Mutations in a minibinder against an MPN domain-containing protein

The starting design is a helical minibinder of 92 residues that sits against an MPN domain-containing protein from unclassified Candidatus Omnitrophota. All structures and effects on binding described here are a model's predictions, plausible but unmeasured.

Target: MLRIPRALYDEIITHCRSRYPKEACGILAGQGELVTRVYPMTNTEDSPIGYAMDPREQLHLEKTMRAQGERLVGIYHSHTASDAYPSSVDVGLAISPEVSYVLISLKDRQRPDFNSYRIDGPRVAPEPHAVE

Starting design: SKEEEKKEKRNLEFLKKAKNALMKVKTEEEGKKAIKDASKEVGISEKIANKIIPKFVEHAKAFEGDVDGGNLMTPLGVVNFYRANYHLLDLQ

The predicted pose of the binder on its target:
Amino acid sequence: MLRIPRALYDEIITHCRSRYPKEACGILAGQGELVTRVYPMTNTEDSPIGYAMDPREQLHLEKTMRAQGERLVGIYHSHTASDAYPSSVDVGLAISPEVSYVLISLKDRQRPDFNSYRIDGPRVAPEPHAVE
Amino acid sequence: SKEEEKKEKRNLEFLKKAKNALMKVKTEEEGKKAIKDASKEVGISEKIANKIIPKFVEHAKAFEGDVDGGNLMTPLGVVNFYRANYHLLDLQ
């Protein structure tokens, strides 16, 4: 079960809304299944239908997490017009089953959907989450 | 269309094969080989592979010797490389 403090959940939603109508992306850091920090990332595609991170920004972030004793818990990105469910590209590019893949749908911007998934090869499993 | 579906299928198969191989490489030369091998296996032309490889080299330089286990890039770095450059597959 992915565990997200309320303040960090709100940070994710605020970031995704601030980028609309373009996709937002970022990194969820922490320990195990507990998110302890949100790292909003630059979407270098600057696009409503896809995202990519700058490799230097991404490496700097991975170094920062290592220096702080933080682990990669998950990755999030927003969908501007589709459901909070991973695309075929998202599934094909999954890192490992141990990472949470968080999708935020802004299809209804007043009530964003927030879903978490574990991805193992072609298999997509819903992951329960708790906002604490 | 059926043709667009076949192209998407080829591109996703390339991503799957090339992603897994690239996560294991320790040198630039191994990475170039992994991209070329995955391209041949799924029918991506050598011309397109030669457009992808300079992007791989540029992306890998950002990770210069700072990856645990001696791999060329982190798993997230490999995924991000393909996410940023998979559009090149559509040029074929």

Binder helix 1 lies along target Ser88 to Ala94, and helix 3 rests on target Pro55, Arg56 and Leu59. The following loop meets target Glu62, Lys63 and Arg66, while helix 4 covers a surface that includes target Tyr51, Met53, Gln58, Leu93 and Ile95.

Each variant is made from and compared with the reference, the best design so far, initially the starting design. Residues belong to the binder unless marked as the target's.

1. What does Glu8Pro do in helix 1? Result: computed binding is essentially unchanged. Glu8 only grazes target Ser88, and proline makes no lasting contact, so there appears to be little to lose.

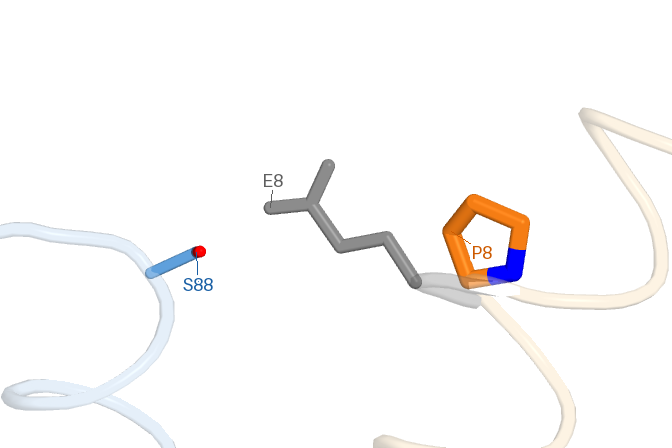
Glu8Pro near target Ser88, with the old side chain gray, the new one orange and target residues blue. Only one of the repeated predictions is pictured each time, with dashes for its possible hydrogen bonds; only those that persist from model to model count as bonds in the text.

2. How does Thr74His + Arg83Val fare? Result: it scores far below the reference. In helix 4, valine still touches target Tyr51 and Leu93 but cannot replace arginine's salt bridge to target Asp90. In the loop, His74 keeps the hydrogen bond to target Glu62 and loses the one to target Gln58. Asp68 also loses its salt bridge to target Arg66. These polar losses may explain the drop, though neither mutation is isolated.

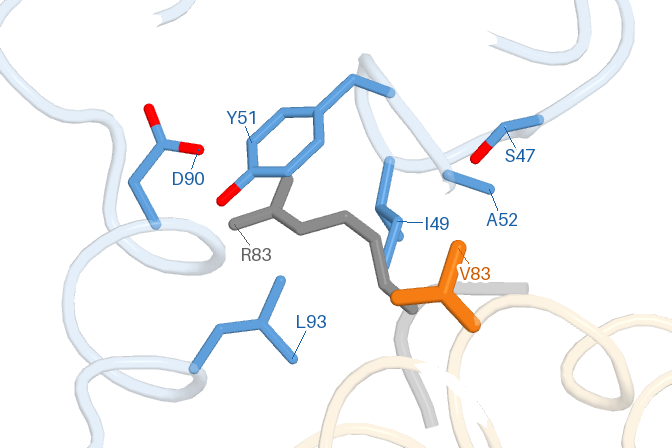
Arg83Val with target Tyr51, Ala52, Asp90 and Leu93.

3. What follows from Leu76Met + Asn80Asp in helix 4? Result: computed binding goes down. Leu76 fits against target Gln58, Glu62 and Ile95, whereas methionine reaches target Ile27 instead. Asp80 retains the hydrogen bond to the backbone of target Met53 and adds one to target Gln58, but Thr74 loses both its hydrogen bonds. The new contacts apparently fail to repay the losses.

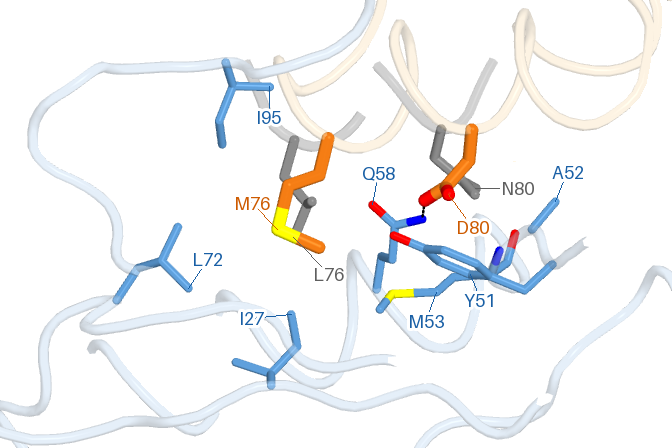
Leu76Met + Asn80Asp with target Ile27, Met53, Gln58 and Ile95.

4. Where does Ala62Ile + Asp68Glu rank? Result: it scores above the reference and replaces it. Ile62 in helix 3 meets target Pro55 and Arg56 as alanine does, but offers more nonpolar surface. Glu68 in the loop keeps the salt bridge to target Arg66 and also lies against that residue. Fuller packing at either site could account for the gain.

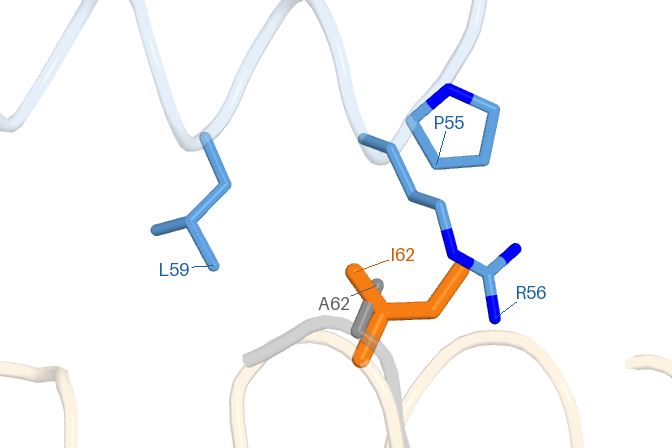
Ala62Ile with target Pro55, Arg56 and Leu59.

5. What is the effect of Phe63Tyr + Leu76Asn? Result: the pair is strongly disfavored by the calculation. Either ring at position 63 rests on target Leu59. Asn76, however, trades leucine's packing against target Ile27, Gln58, Glu62 and Ile95 for a hydrogen bond to target Glu62, with which Thr74 loses contact. A small amide probably suits this partly hydrophobic site poorly, although the two mutations are not separated.

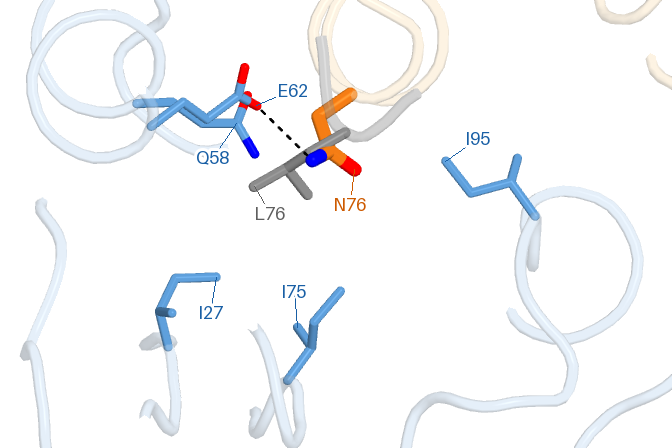
Leu76Asn with target Ile27, Gln58, Glu62 and Ile95.

6. What happens with Leu76Gln alone? Result: computed binding falls. Of leucine's partners, glutamine retains only target Gln58, and Asn80 loses its hydrogen bond to the backbone of target Met53. This single mutation suggests that leucine's nonpolar shape helps seat helix 4.

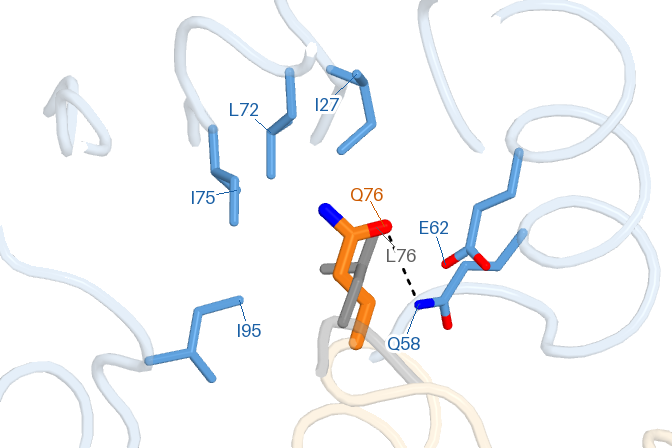
Leu76Gln with target Ile27, Gln58, Glu62 and Ile95.

7. How does Ile62Met + Arg83Ala compare? Result: it scores below the reference. Met62 touches target Pro55 but no longer target Arg56. Ala83 reaches only target Ala52, giving up the salt bridge to target Asp90 and the contacts with target Tyr51 and Leu93. Both positions cover less of the target, so either could contribute.

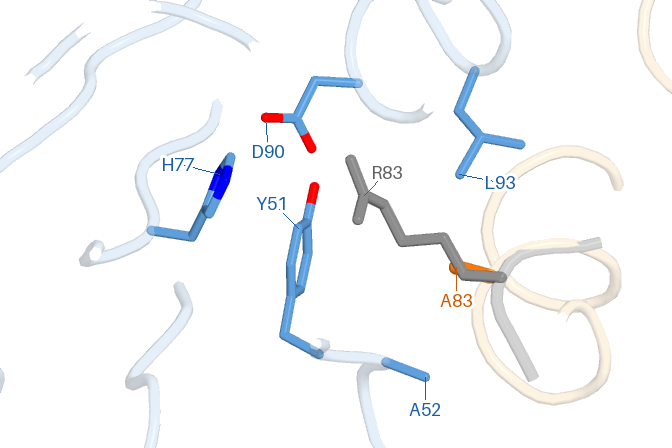
Arg83Ala with target Tyr51, Ala52, Asp90 and Leu93.

8. What does Asp66Tyr do in the loop? Result: the variant scores about level with the reference, which stays. Tyrosine forfeits the salt bridge to target Lys63, remains against target Leu59 and Lys63, and adds packing and a backbone hydrogen bond at target Glu62. The gains and the loss may cancel.

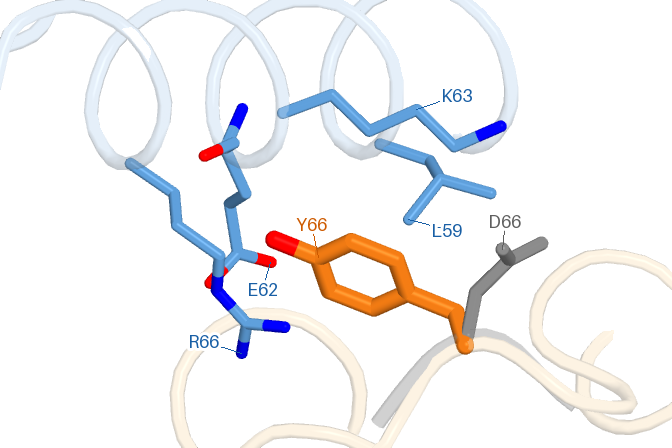
Asp66Tyr with target Leu59, Glu62, Lys63 and Arg66.

9. How does Asp66Glu + Tyr86Arg fare? Result: computed binding goes up, and both mutations join the reference. Glu66 preserves the salt bridge to target Lys63. In helix 4, Arg86 keeps tyrosine's contact with target Val89 and forms a salt bridge to target Glu45. That added charge pair is a plausible cause, but it is not tested alone.

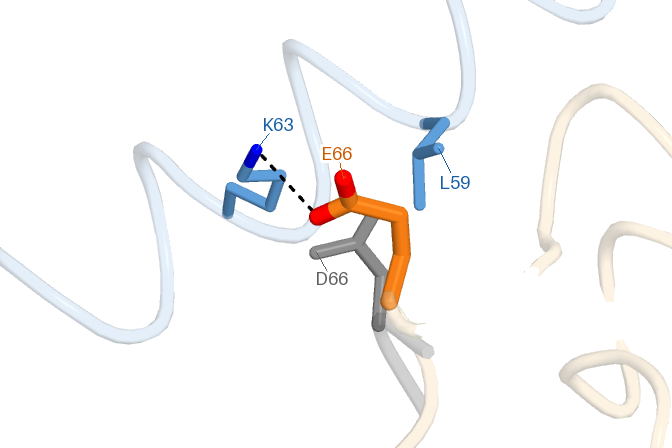
Asp66Glu with target Leu59 and Lys63.

10. What follows from Phe63Tyr + Glu68Asp? Result: the calculation shows no clear preference, so neither is kept. Tyr63 stays on target Leu59 and adds a hydrogen bond to target Gln58, while the shorter Asp68 loses the salt bridge to target Arg66. These changes may offset each other, or both may matter little.

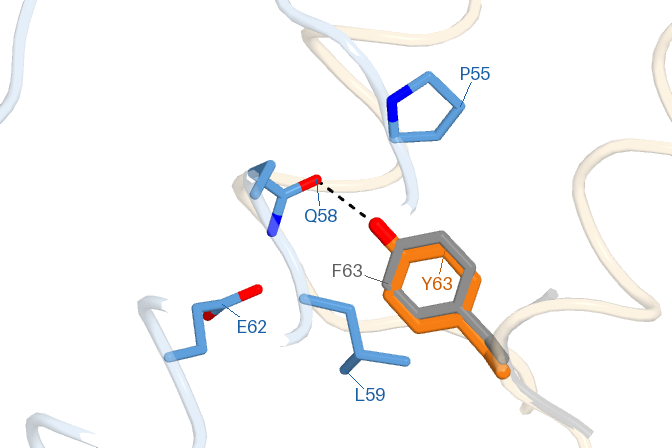
Phe63Tyr with target Pro55, Gln58, Leu59 and Glu62.

11. What happens with Glu68Thr alone? Result: computed binding holds about steady, and the reference keeps Glu68. Threonine has no persistent contact with the target, so the salt bridge to target Arg66 seems dispensable here. This points indirectly to Ile62 as the more useful change in variant 4.

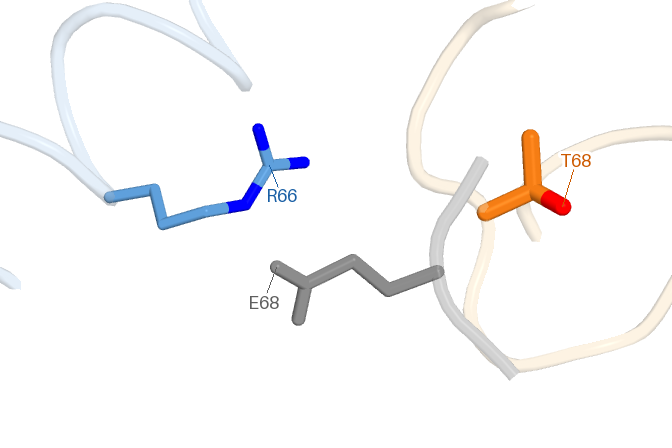
Glu68Thr with target Arg66.

12. Where does Gly77Ala rank? Result: it scores roughly even with the reference and is not carried forward. Alanine generally suits a helix better than glycine, but at this spot in helix 4 both merely brush target Gln58 and Glu62.

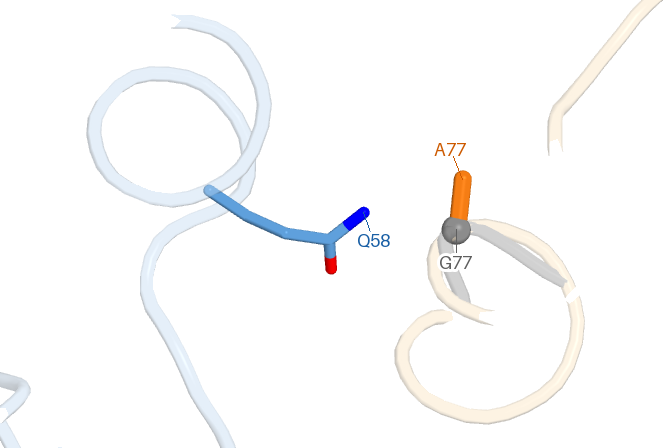
Gly77Ala with target Gln58.

13. What is the effect of Leu12Met in helix 1? Result: it is neither favored nor disfavored by the calculation, and Leu12 stays. Methionine keeps the contact with target Ser88 and exchanges target Val89 for target Val91, while Leu15 picks up target Val89. This patch seems to accept either hydrophobic side chain.

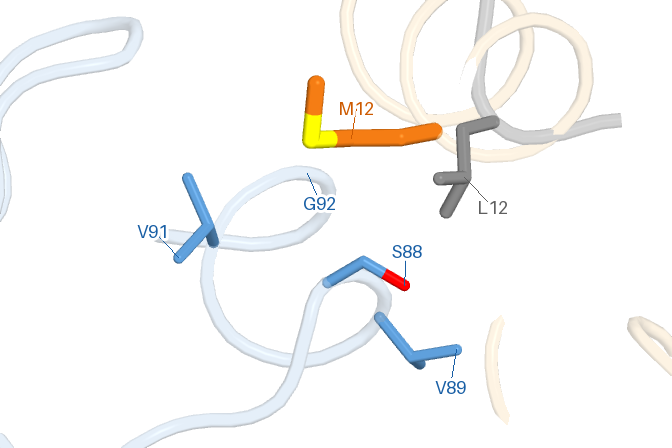
Leu12Met with target Ser88, Val89, Val91 and Gly92.

14. How does Leu76Arg compare? Result: it is disfavored by the calculation. Arginine still meets target Gln58 and Ile95 and hydrogen-bonds to target Ser96. Yet it loses the packing against target Glu62 and forms no salt bridge there, while Thr74 and Lys19 each lose a hydrogen bond. A long, charged side chain probably disturbs the fit that leucine allows.

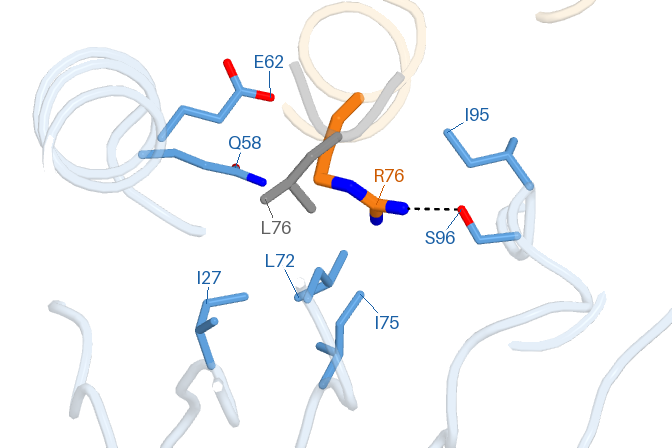
Leu76Arg with target Gln58, Glu62, Ile95 and Ser96.

15. What does Glu66Gln do? Result: computed binding hardly moves, and Glu66 remains. Glutamine stays against target Leu59 and replaces the salt bridge to target Lys63 with a hydrogen bond. As in variant 8, a negative charge here appears optional.

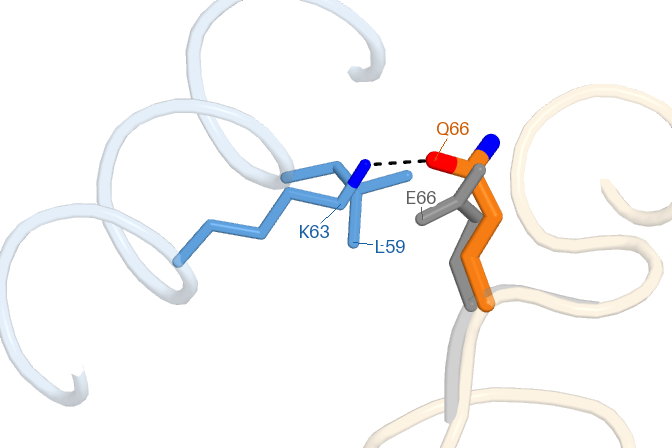
Glu66Gln with target Leu59 and Lys63.

16. What happens with Tyr82Leu in helix 4? Result: it is favored by the calculation and becomes the reference. Both side chains lean on target Leu93, which gains a contact with Arg83 and loses one with Leu15. The smaller aliphatic residue may fit this hydrophobic spot more neatly, but the contacts alone do not explain the gain.

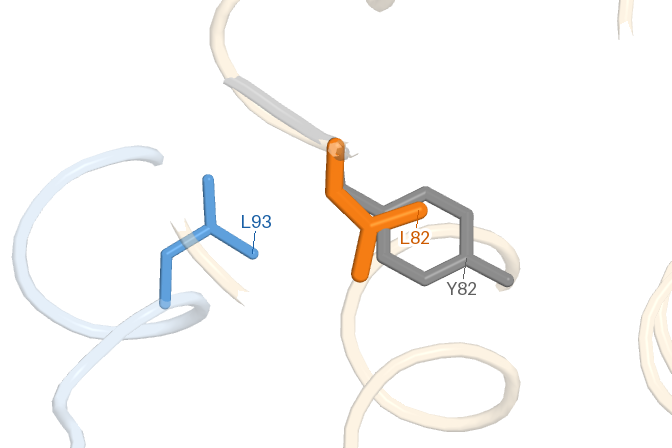
Tyr82Leu with target Leu93.

17. Where does Lys19Phe + Ile62Val rank? Result: it scores below the reference. In helix 1, phenylalanine lies against target Leu93 and Ile95 but cannot make lysine's hydrogen bonds to the backbone of target Gly92 and Ala94. Val62 still meets target Pro55 and Arg56 with a smaller side chain, and Arg83 loses touch with target Leu93. Lost hydrogen bonds, thinner packing or both may be responsible.

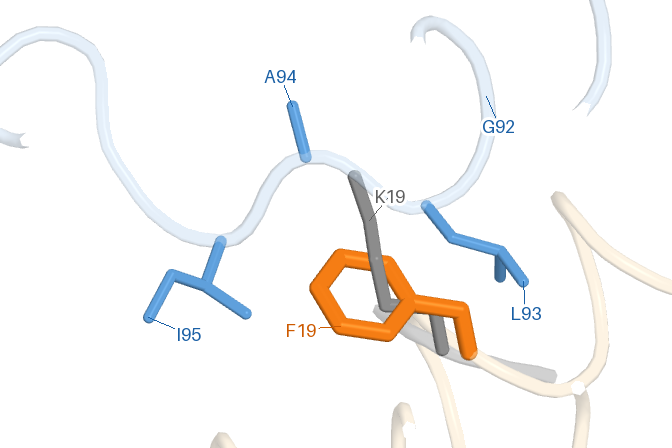
Lys19Phe with target Gly92, Leu93, Ala94 and Ile95.

18. How does Phe63Tyr + Thr74Ser fare? Result: computed binding is about the same, and the reference stands. Tyr63 again adds a hydrogen bond to target Gln58. Serine loses threonine's packing on target Glu62 but keeps the hydrogen bond, which may be the more important interaction.

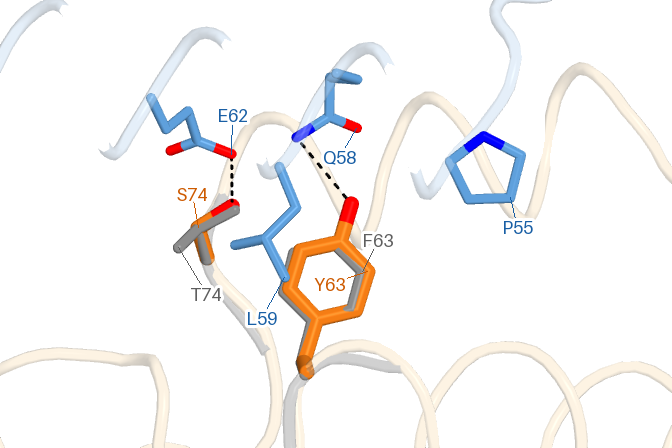
Phe63Tyr + Thr74Ser with target Pro55, Gln58, Leu59 and Glu62.

The best design overall is variant 16, which carries Ala62Ile + Asp66Glu + Asp68Glu + Tyr82Leu + Tyr86Arg. Its computed binding is far above that of the starting design, and its interface is predicted with confidence.

Final design: SKEEEKKEKRNLEFLKKAKNALMKVKTEEEGKKAIKDASKEVGISEKIANKIIPKFVEHAKIFEGEVEGGNLMTPLGVVNFLRANRHLLDLQ

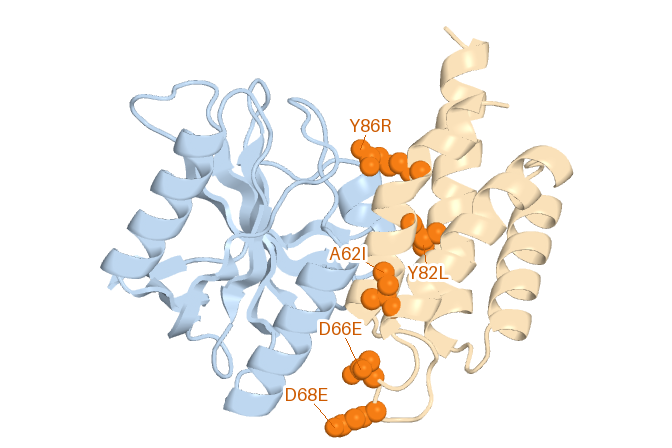
The whole final complex, with the target pale blue, the binder pale orange and side chains that differ from the start as orange spheres.

Against this target, the predictions favor an interface centered on helix 4, with aliphatic side chains facing target Leu93 and Ile95. Leu76 has the clearest support, since glutamine and arginine each lower computed binding, as do the pairs containing methionine or asparagine. Leucine is also preferred to tyrosine at position 82. In helix 3, the favored designs place isoleucine at 62 against target Pro55 and Arg56, and an aromatic ring at 63 on target Leu59.

Around this packing, the predictions favor Arg83 paired with target Asp90, Arg86 with target Glu45, Lys19 with the backbone of target Gly92 and Ala94, and a small hydroxyl side chain at 74 with target Glu62. These preferences, like those in helix 3, rest on paired mutations and are less certain. Positions 8, 12, 66, 68 and 77 tolerate the single mutations tried. The changes to avoid, by the calculation, are polar or charged residues at 76 and, more tentatively, short side chains at 83 or a residue at 19 that cannot donate hydrogen bonds.